# Mutations of a nanobody against a Colletotrichum Pel9A-like protein

The target was a Pel9A-like right-handed beta-helix region domain-containing protein from Colletotrichum.

Target sequence: MIPSKSSPPPLALLALLLSGAYHTTARDIFVSPAGTGTGTLDAPYGSIQSAVGAAVAGDTIFLRGGTYAPTANIQIAKSGTRTQPITARAYPGEKVIVDGENMPGLTNGPYGIYARDASHNTYANISTHDNYETGFQLEGASSNNTVANLDSYRNRDPRKNGESADGFACKSGSGEGNVLRNARLWDNVDDGLDLFMFGSAVVLEEVYAWGNG

Starting nanobody, numbered sequentially rather than by an antibody scheme: QVQLQESGGGLVQAGGSLRLSCATSTHISSLYAVAWFRQAPGKEREFVAVLKIKSDKTDYANSVKNRFTISRDNAKNTVYLQMNSLKPEDTAVYYCAADRKKLKGGTTLQNLNWGQGTQVTVSS

Folding the sequences together gives this model.
């Protein structure tokens, strides 16, 4: 009938016992502009920053469609691993817009989506606009990140000092394996694409920039 | 083209200090930014520090923050990297790199002028 004593304990059971309140490393976290919950499909987070704070290697953050209007930039310093990346992406078939209008207009930032010293992350199917300054920025010791299907536009410098109101930037850093794929970068105050002082190659595939500056 | 020459490397004990120099062939005020990178054997080139010349703004890799300081002397056309509290993992060839001009409204590519490098060896 049931093999009673010959079964070794499953690794998943042992991991649960060793970690106490441990959850699986490959979970789905949900965010919605109107969310008020704790990151489930039926009770999503209301802020992208909360989902980033909860994510660990192997997790997928699904952004439900609509417009997010955060009052602070989205700061990312978490990393996946080579075999268990963190993914942040639009829920399939839904349009995700990050509107930076309500962010503080600080010198050198705050940048809309700002990933510093963050590696092995995938970001996909996000539109962002009207950020102070750059819409999507990779920086520092950042490697093996993929940014795919990005629209980034009308980003601006509220103090007119002219430094970093780009569509996408990967700068002041190093790290191999970073990819920007299928990006449209337009009407930004400074550059569409900015790789200033990034000491490692950045792979660009299907990147289009117009009306910047 | 800007020519860059690093100097000041050498052998130093852990906990010690060195100051690297990057001499530029043009007046330093004509540059947009100067940065230091390093490469240890068998590793990828790594960002260390950057100085934007006009604004004096600086940024550092987290691995060297509060231990290393980038600075300049315009009269000598030289950018410095002061390295304090050195560790064996700071052992590398150190390169300076310069960017002559920020191009607004366009695309800024990785088109840096590089020096030849200077070896820093930190023994335990």
């Amino acid at each position: 009938m049931i093999p009673s004593k010959s079964s070794p304990p499953p690794l998943a059971l042992l991991a649960l016992l060793l970690s106490g309140a441990y959850h699986t490393t490959a979970r789905d976290i949900f965010v919605s502009p109107a969310g008020t919950g704790t990151g489930t499909l039926d009770a999503p987070y209301g802020s992208i920053q909360s989902a980033v704070g909860a994510a660990v290697a192997g997790d997928t953050i699904f952004l439900r469609g609509g417009t997010y209007a955060p009052t602070a930039n989205i700061q990312i310093a978490k990393s996946g691993t080579r075999t268990q990346p963190i993914t942040a992406r639009a829920y399939p078939g839904e349009k995700v817009i990050v509107d930076g209008e309500n962010m503080p207009g600080l010198t050198n930032g705050p940048y809309g989506i700002y990933a510093r010293d963050a590696s092995h992350n995938t970001y996909a199917n996000i539109s962002t606009h009207d950020n102070y300054e750059t819409g999507f920025q990779l920086e520092g010791a950042s490697s093996n990140n993929t940014v795919a299907n990005l629209d980034s536009y009308r980003n601006r410098d509220p103090r007119k000092n002219g430094e970093s109101a780009d569509g996408f930037a990967c700068k002041s850093g190093s790290g191999e394996g970073n990819v920007l794929r299928n990006a449209r970068l337009w009407d930004n105050v400074d550059d569409g694409l900015d790789l200033f002082m990034f000491g490692s190659a950045v792979v660009l595939e299907e990147v289009y920039a117009w009306g910047n500056g | 083209q800007v020519q860059l020459q690093e100097s000041g490397g050498g052998l130093v004990q852990a906990g010690g200090s060195l100051r690297l120099s990057c001499a530029t062939s043009t007046h330093i005020s004509s540059l947009y930014a100067v940065a230091w990178f390093r490469q240890a054997p068998g590793k990828e080139r790594e960002f260390v520090a950057v100085l934007k010349i006009k604004s004096d703004k600086t940024d550092y890799a987290n691995s060297v923050k509060n231990r290393f300081t980038i600075s300049r002397d315009n009269a000598k056309n030289t950018v410095y990297l002061q390295m304090n509290s050195l560790k064996p993992e700071d052992t590398a060839v150190y390169y300076c790199a310069a960017d002559r001009k920020k191009l607004k409204g366009g695309t800024t590519l990785q088109n840096l002028n590089w020096g030849q490098g200077t070896q820093v060896t930190v023994s335990s």

The structures and binding outcomes described here were all predicted computationally, not measured.

## 1. A97W

The binder mutation A97W, at the start of CDR3, scored far below the starting design. A97 had only grazed target M197, and the variant could not be placed reliably on the target. The large indole ring may have found too little room at the base of the loop.

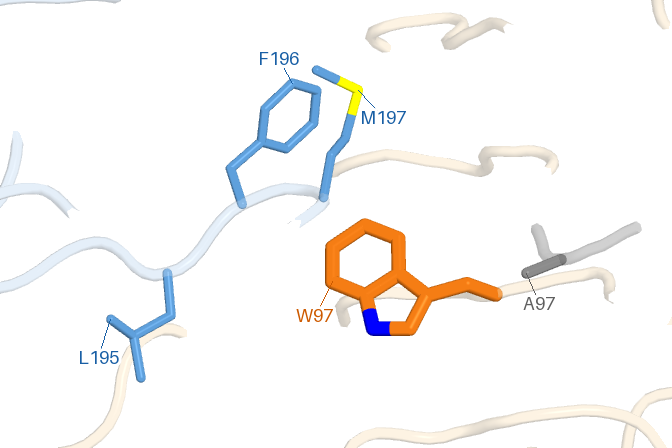
A97W near target L195, F196 and M197, with the old side chain in gray, the new one in orange and target residues in blue. Only one of the repeated predictions is pictured each time, with dashes for its possible hydrogen bonds; the text goes by what most predictions agree on, which may be fewer bonds.

## 2. D99W

With D99W in CDR3, the modelled interface deteriorated sharply. Binder D99 had made marginal contact with target F196 and M197, and tryptophan left the binding geometry uncertain. Although these neighbours are hydrophobic, a rigid double ring was perhaps too bulky to fit beside them.

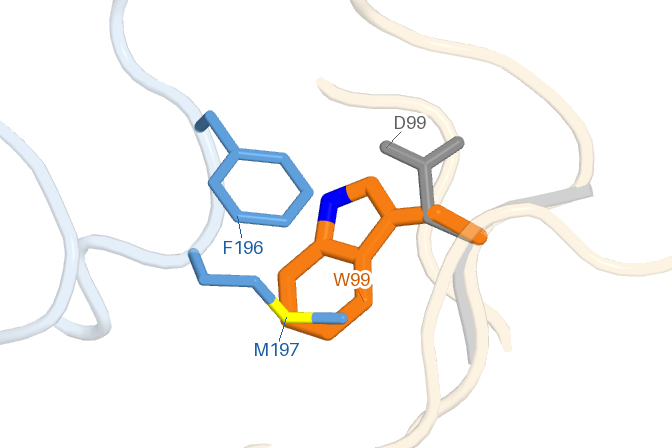
D99W laid onto the earlier pose, with target F196 and M197.

## 3. A97G

A97G was predicted to bind much more weakly than the starting design, and yielded no dependable complex. The binder's faint contact with target M197 hardly explains so large a loss. Since both tryptophan and glycine fared badly, alanine may have supported the base of CDR3 without crowding it.

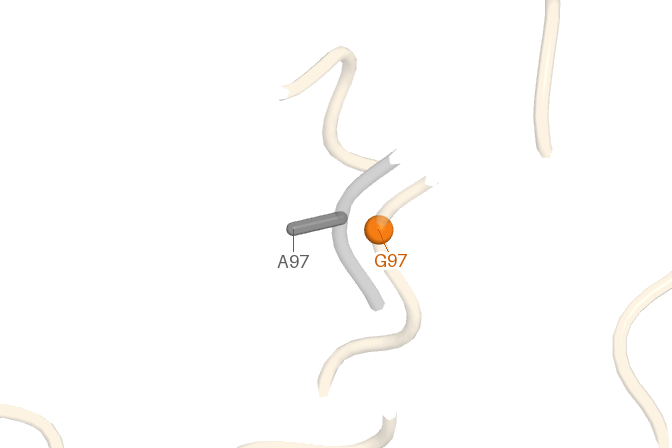
A97G, with no target residue close enough to be drawn.

## 4. G105L

G105L, in CDR3, scored far below the starting design. Binder G105 had lain at the edge of contact with target D190, D191, N212 and G213, whereas the leucine variant had no well-defined placement. The loop may have needed backbone angles that glycine adopts most easily.

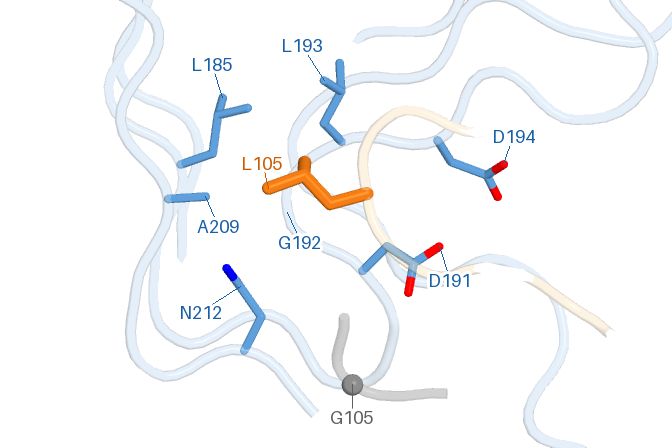
G105L laid onto the earlier pose, with target residues including D191, G192, L193 and N212.

## 5. D59K

The CDR2 mutation D59K greatly improved the modelled interface and became the running best. Binder D59 had formed a salt bridge with target R116, but also sat close to the like charge of target E139. K59 instead formed a salt bridge with E139 and packed against both that residue and target S172. Turning a repulsion into an attraction, with added packing from the longer side chain, probably outweighed the lost pairing with R116.

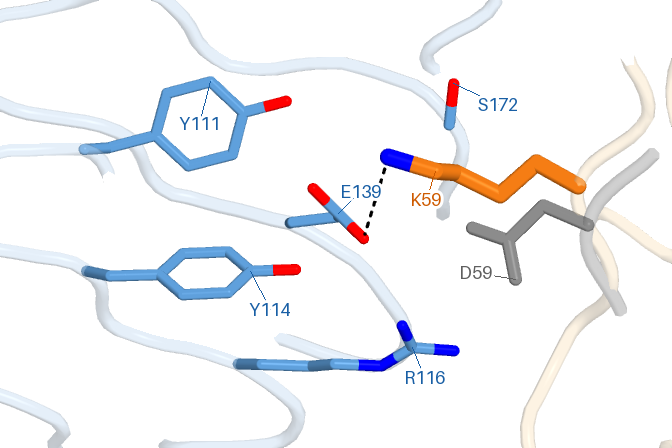
D59K with target Y111, Y114, R116, E139 and S172.

## 6. G105W, L109K and L112G

Together, the CDR3 mutations G105W, L109K and L112G scored below the running best. In that design, the backbone of binder G105 had hydrogen-bonded to target D191 and to the backbone of target L195. W105 exchanged these bonds for packing against target L193, L204, V207 and A209. Binder K109 kept leucine's contact with target G199, added one with S200 and formed a salt bridge with E176. G112 lost leucine's packing on target M197.

Binder D99, K104 and T107 also gained contacts with target M197, D191 and L195, respectively. The lost backbone bonds and M197 packing may have outweighed all these additions, but the three mutations' effects could not be separated.

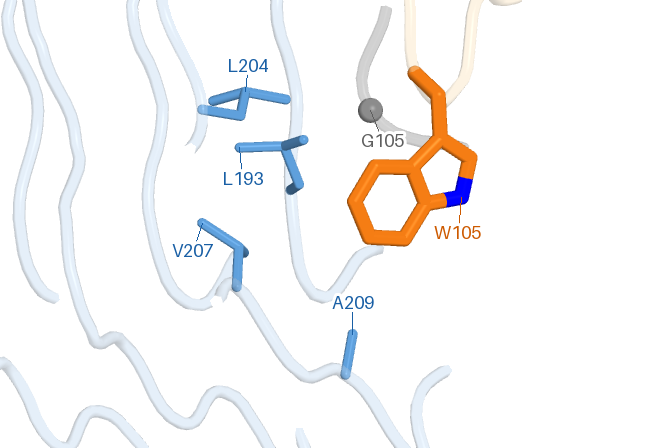
G105W with target L193, L204, V207 and A209, the old binder laid onto the new pose.

## 7. G105Y

The modelled interface deteriorated severely when G105Y was introduced into the running best. Where the backbone of binder G105 had bonded to target D191 and L195, tyrosine gave no trustworthy arrangement of the complex. As with leucine, a side chain here may have disturbed the path of the loop.

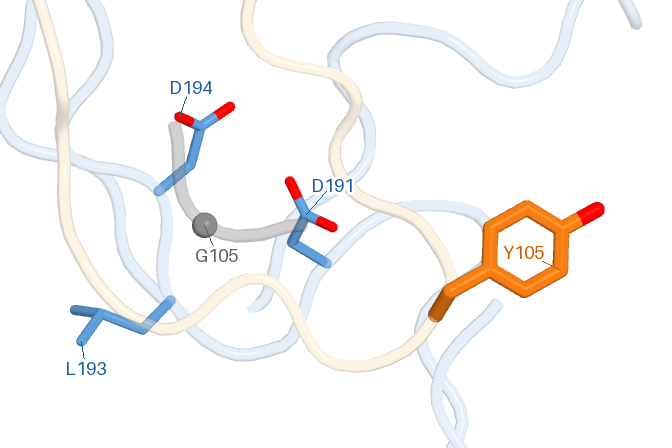
G105Y laid onto the earlier pose, with target D191, L193 and D194.

## 8. G105S

G105S was predicted to bind more weakly than the running best. Binder S105 lost the backbone hydrogen bonds to target D191 and L195 and only brushed target L193. Because even a small side chain was unfavourable, glycine's conformational freedom seemed a likelier explanation than size alone for the results at this position.

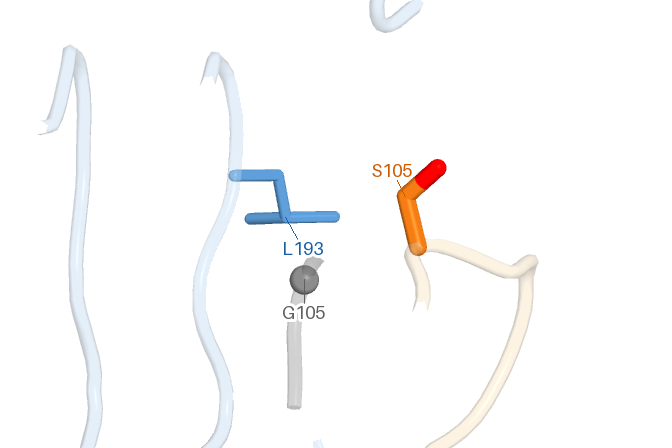
G105S with target L193, the old binder laid onto the new pose.

## 9. A33L

A33L, in CDR1, scored far below the running best. Binder A33 had packed against target F196, and with leucine the complex could not be modelled with confidence. The aromatic ring probably left space for a methyl group but not for a longer, branched side chain.

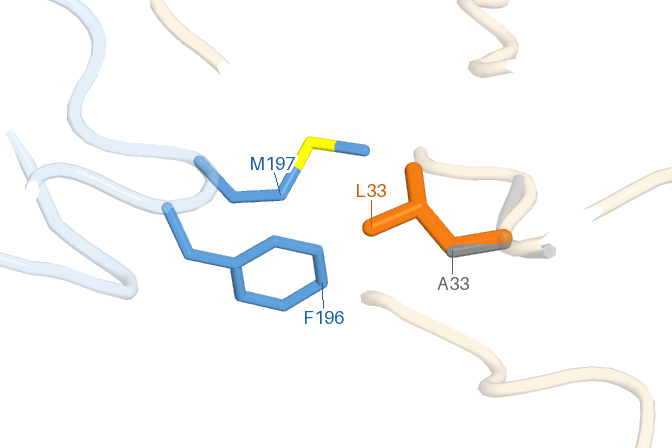
A33L laid onto the earlier pose, with target F196 and M197.

## 10. T108G

T108G, in CDR3, scored above the running best and replaced it, joining D59K. Binder T108 had bonded to target D191, L193 and L195 in the starting design, but had no persistent target contact in the D59K design. G108 had none either, so direct contacts did not explain the gain. Removing a beta-branched side chain may have let the loop settle more comfortably.

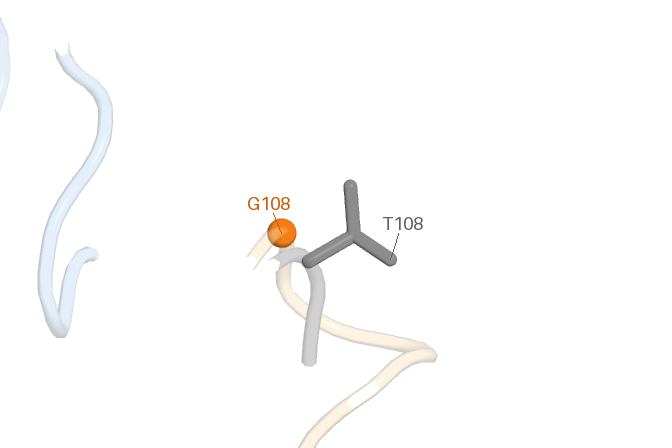
T108G, with no target residue close enough to be drawn.

## 11. D99Q, L103Y and Q110A

With the CDR3 mutations D99Q, L103Y and Q110A, the binder was predicted to bind more tightly, and all three were carried into the running best. Binder D99 had scarcely reached target F196 and M197, whereas the longer, neutral Q99 hydrogen-bonded to the M197 backbone. Neither L103 nor Q110 had held a consistent contact. Y103 now lay against target L193, D194 and L195, and A110 against L195, plausibly covering nonpolar surface along this strand.

Elsewhere, binder A33 gained contact with target M197, binder G108 formed a backbone hydrogen bond with the backbone of target V202, and binder L109 moved from target G199 to A201. The gain could not be assigned to any one mutation.

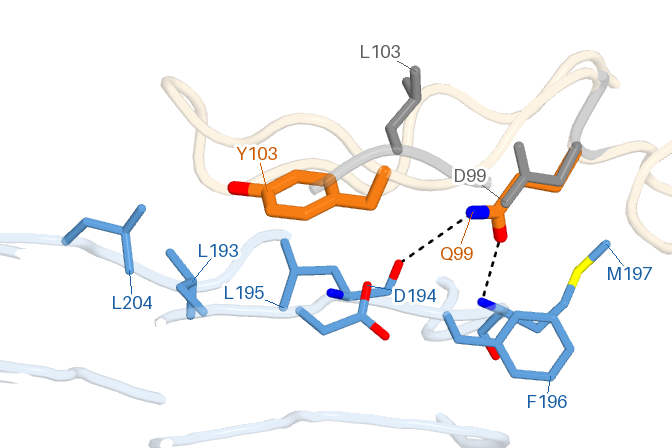
L103Y and D99Q with target L193 to M197 and L204, the old binder laid onto the new pose.

## 12. R100P

R100P, in CDR3, caused a large deterioration of the modelled interface. Neither arginine nor proline contacted the target steadily, yet the binder shifted. Binder A33 and A35 lost their packing on target M197, and binder E44 lost its hydrogen bond to the backbone of target E176. New contacts, from binder F47 to target M197 and from the backbone of binder G106 to those of target E206 and V207, did not compensate. Proline's constrained backbone may have redirected the loop.

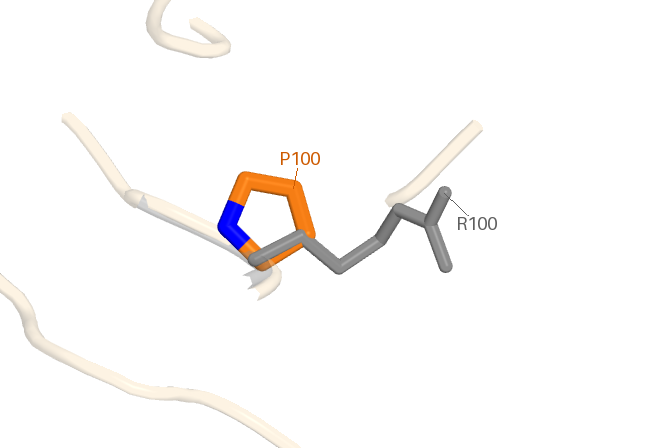
R100P, the old binder laid onto the new pose, with no target residue close enough to be drawn.

## 13. L112F

L112F, near the end of CDR3, was predicted to bind far more weakly than the running best. Binder F112 retained leucine's packing on target M197 and also reached F198. However, binder A33 lost contact with M197, Q99 lost its hydrogen bond to that residue, and Y103 no longer packed on target L193. The larger ring apparently gained its contact at the expense of the surrounding fit.

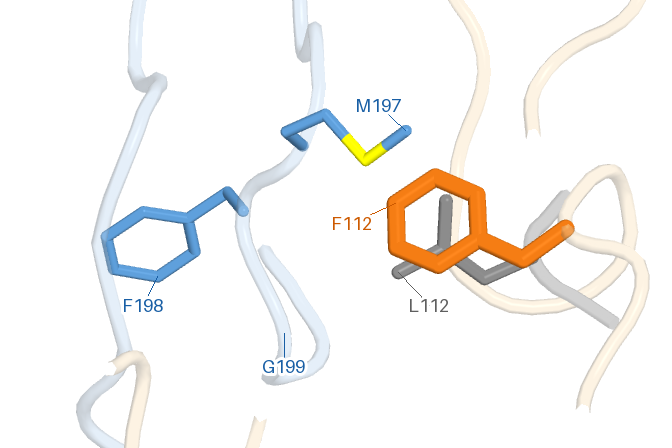
L112F with target M197, F198 and G199.

## 14. Q99N

Q99N scored far below the running best. Shorter by one methylene, binder N99 lost the hydrogen bond to the backbone of target M197 and only skimmed F196. The binder shifted, and although its L109 regained target G199, its A33 and F37 lost contact with target M197 and G199, respectively. Binder E44 lost its hydrogen bond while sitting near the like charge of target E176, and binder K59 approached target R116. Asparagine keeps the amide, so glutamine's reach appeared to be what mattered.

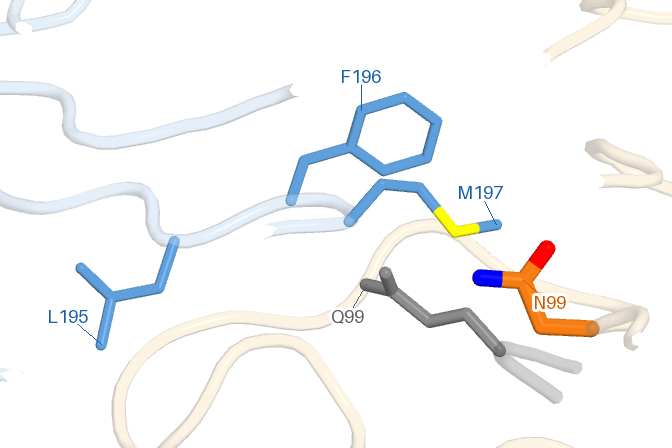
Q99N with target L195, F196 and M197.

## 15. A33Y, A35Y and K52Y

Combining A33Y and A35Y in CDR1 with K52Y in CDR2 made the modelled interface much worse. Binder A33 had packed on target F196 and M197, A35 on M197, and K52 on F196. With the tyrosines, no convincing complex emerged. Overcrowding would agree with the A33L result, although no single mutation could be blamed.

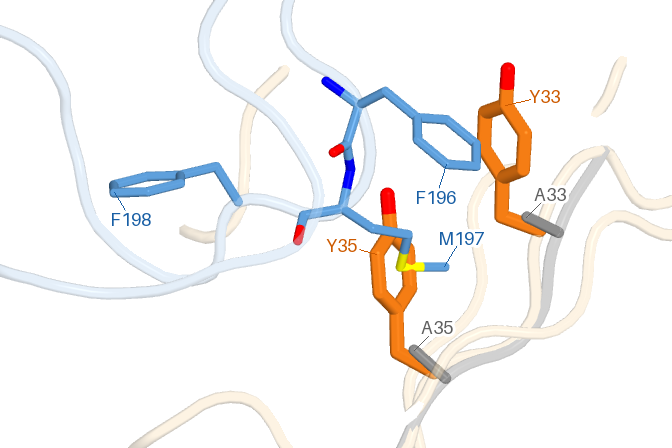
A33Y and A35Y laid onto the earlier pose, with target F196, M197 and F198.

## Final design and the target's preferences

The best design was that of trial 11, carrying D59K, D99Q, L103Y, T108G and Q110A. It scored far above the starting design, and its interface was predicted with confidence.

Final sequence: QVQLQESGGGLVQAGGSLRLSCATSTHISSLYAVAWFRQAPGKEREFVAVLKIKSDKTKYANSVKNRFTISRDNAKNTVYLQMNSLKPEDTAVYYCAAQRKKYKGGTGLANLNWGQGTQVTVSS

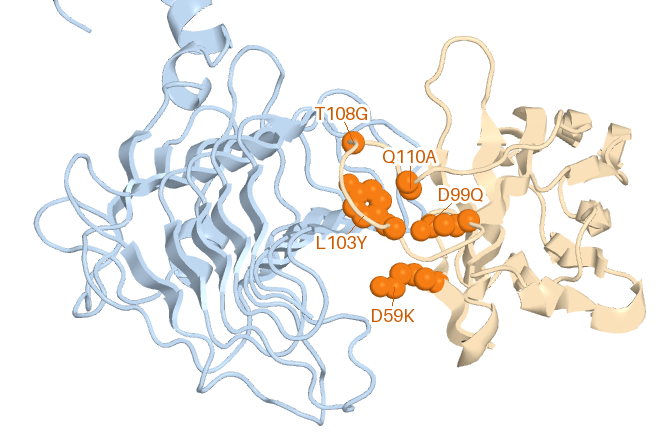
The final complex, with the target in pale blue, the binder in pale orange and side chains that differ from the start as orange spheres.

The predictions favoured a close fit around target F196 and M197. Binder Y32, A33, V50 and K52 met F196, while A33, A35, F37, V50 and L112 enclosed M197. Small side chains suited binder positions 33 and 35, leucine suited 112, and position 99 favoured an amide long enough to reach the M197 backbone. Next to this core, binder Y103 and A110 covered target L195, though their benefit was seen only in combination.

Around the edge, the models favoured positive charge facing the target's acidic residues, with binder K59 pairing with E139 and binder K102 with D190 and D191. The binder's framework also took part, with F47 against target S172 to S174, E44 bonded to the backbone of target E176, and N62 bonded to target R116 and D117. Within CDR3, alanine was preferred at 97 and glycine at 105 and 108.

The predictions argued against added bulk near target F196 and M197, an acidic side chain facing target E139, proline at binder position 100, and new contacts that displaced those already holding M197.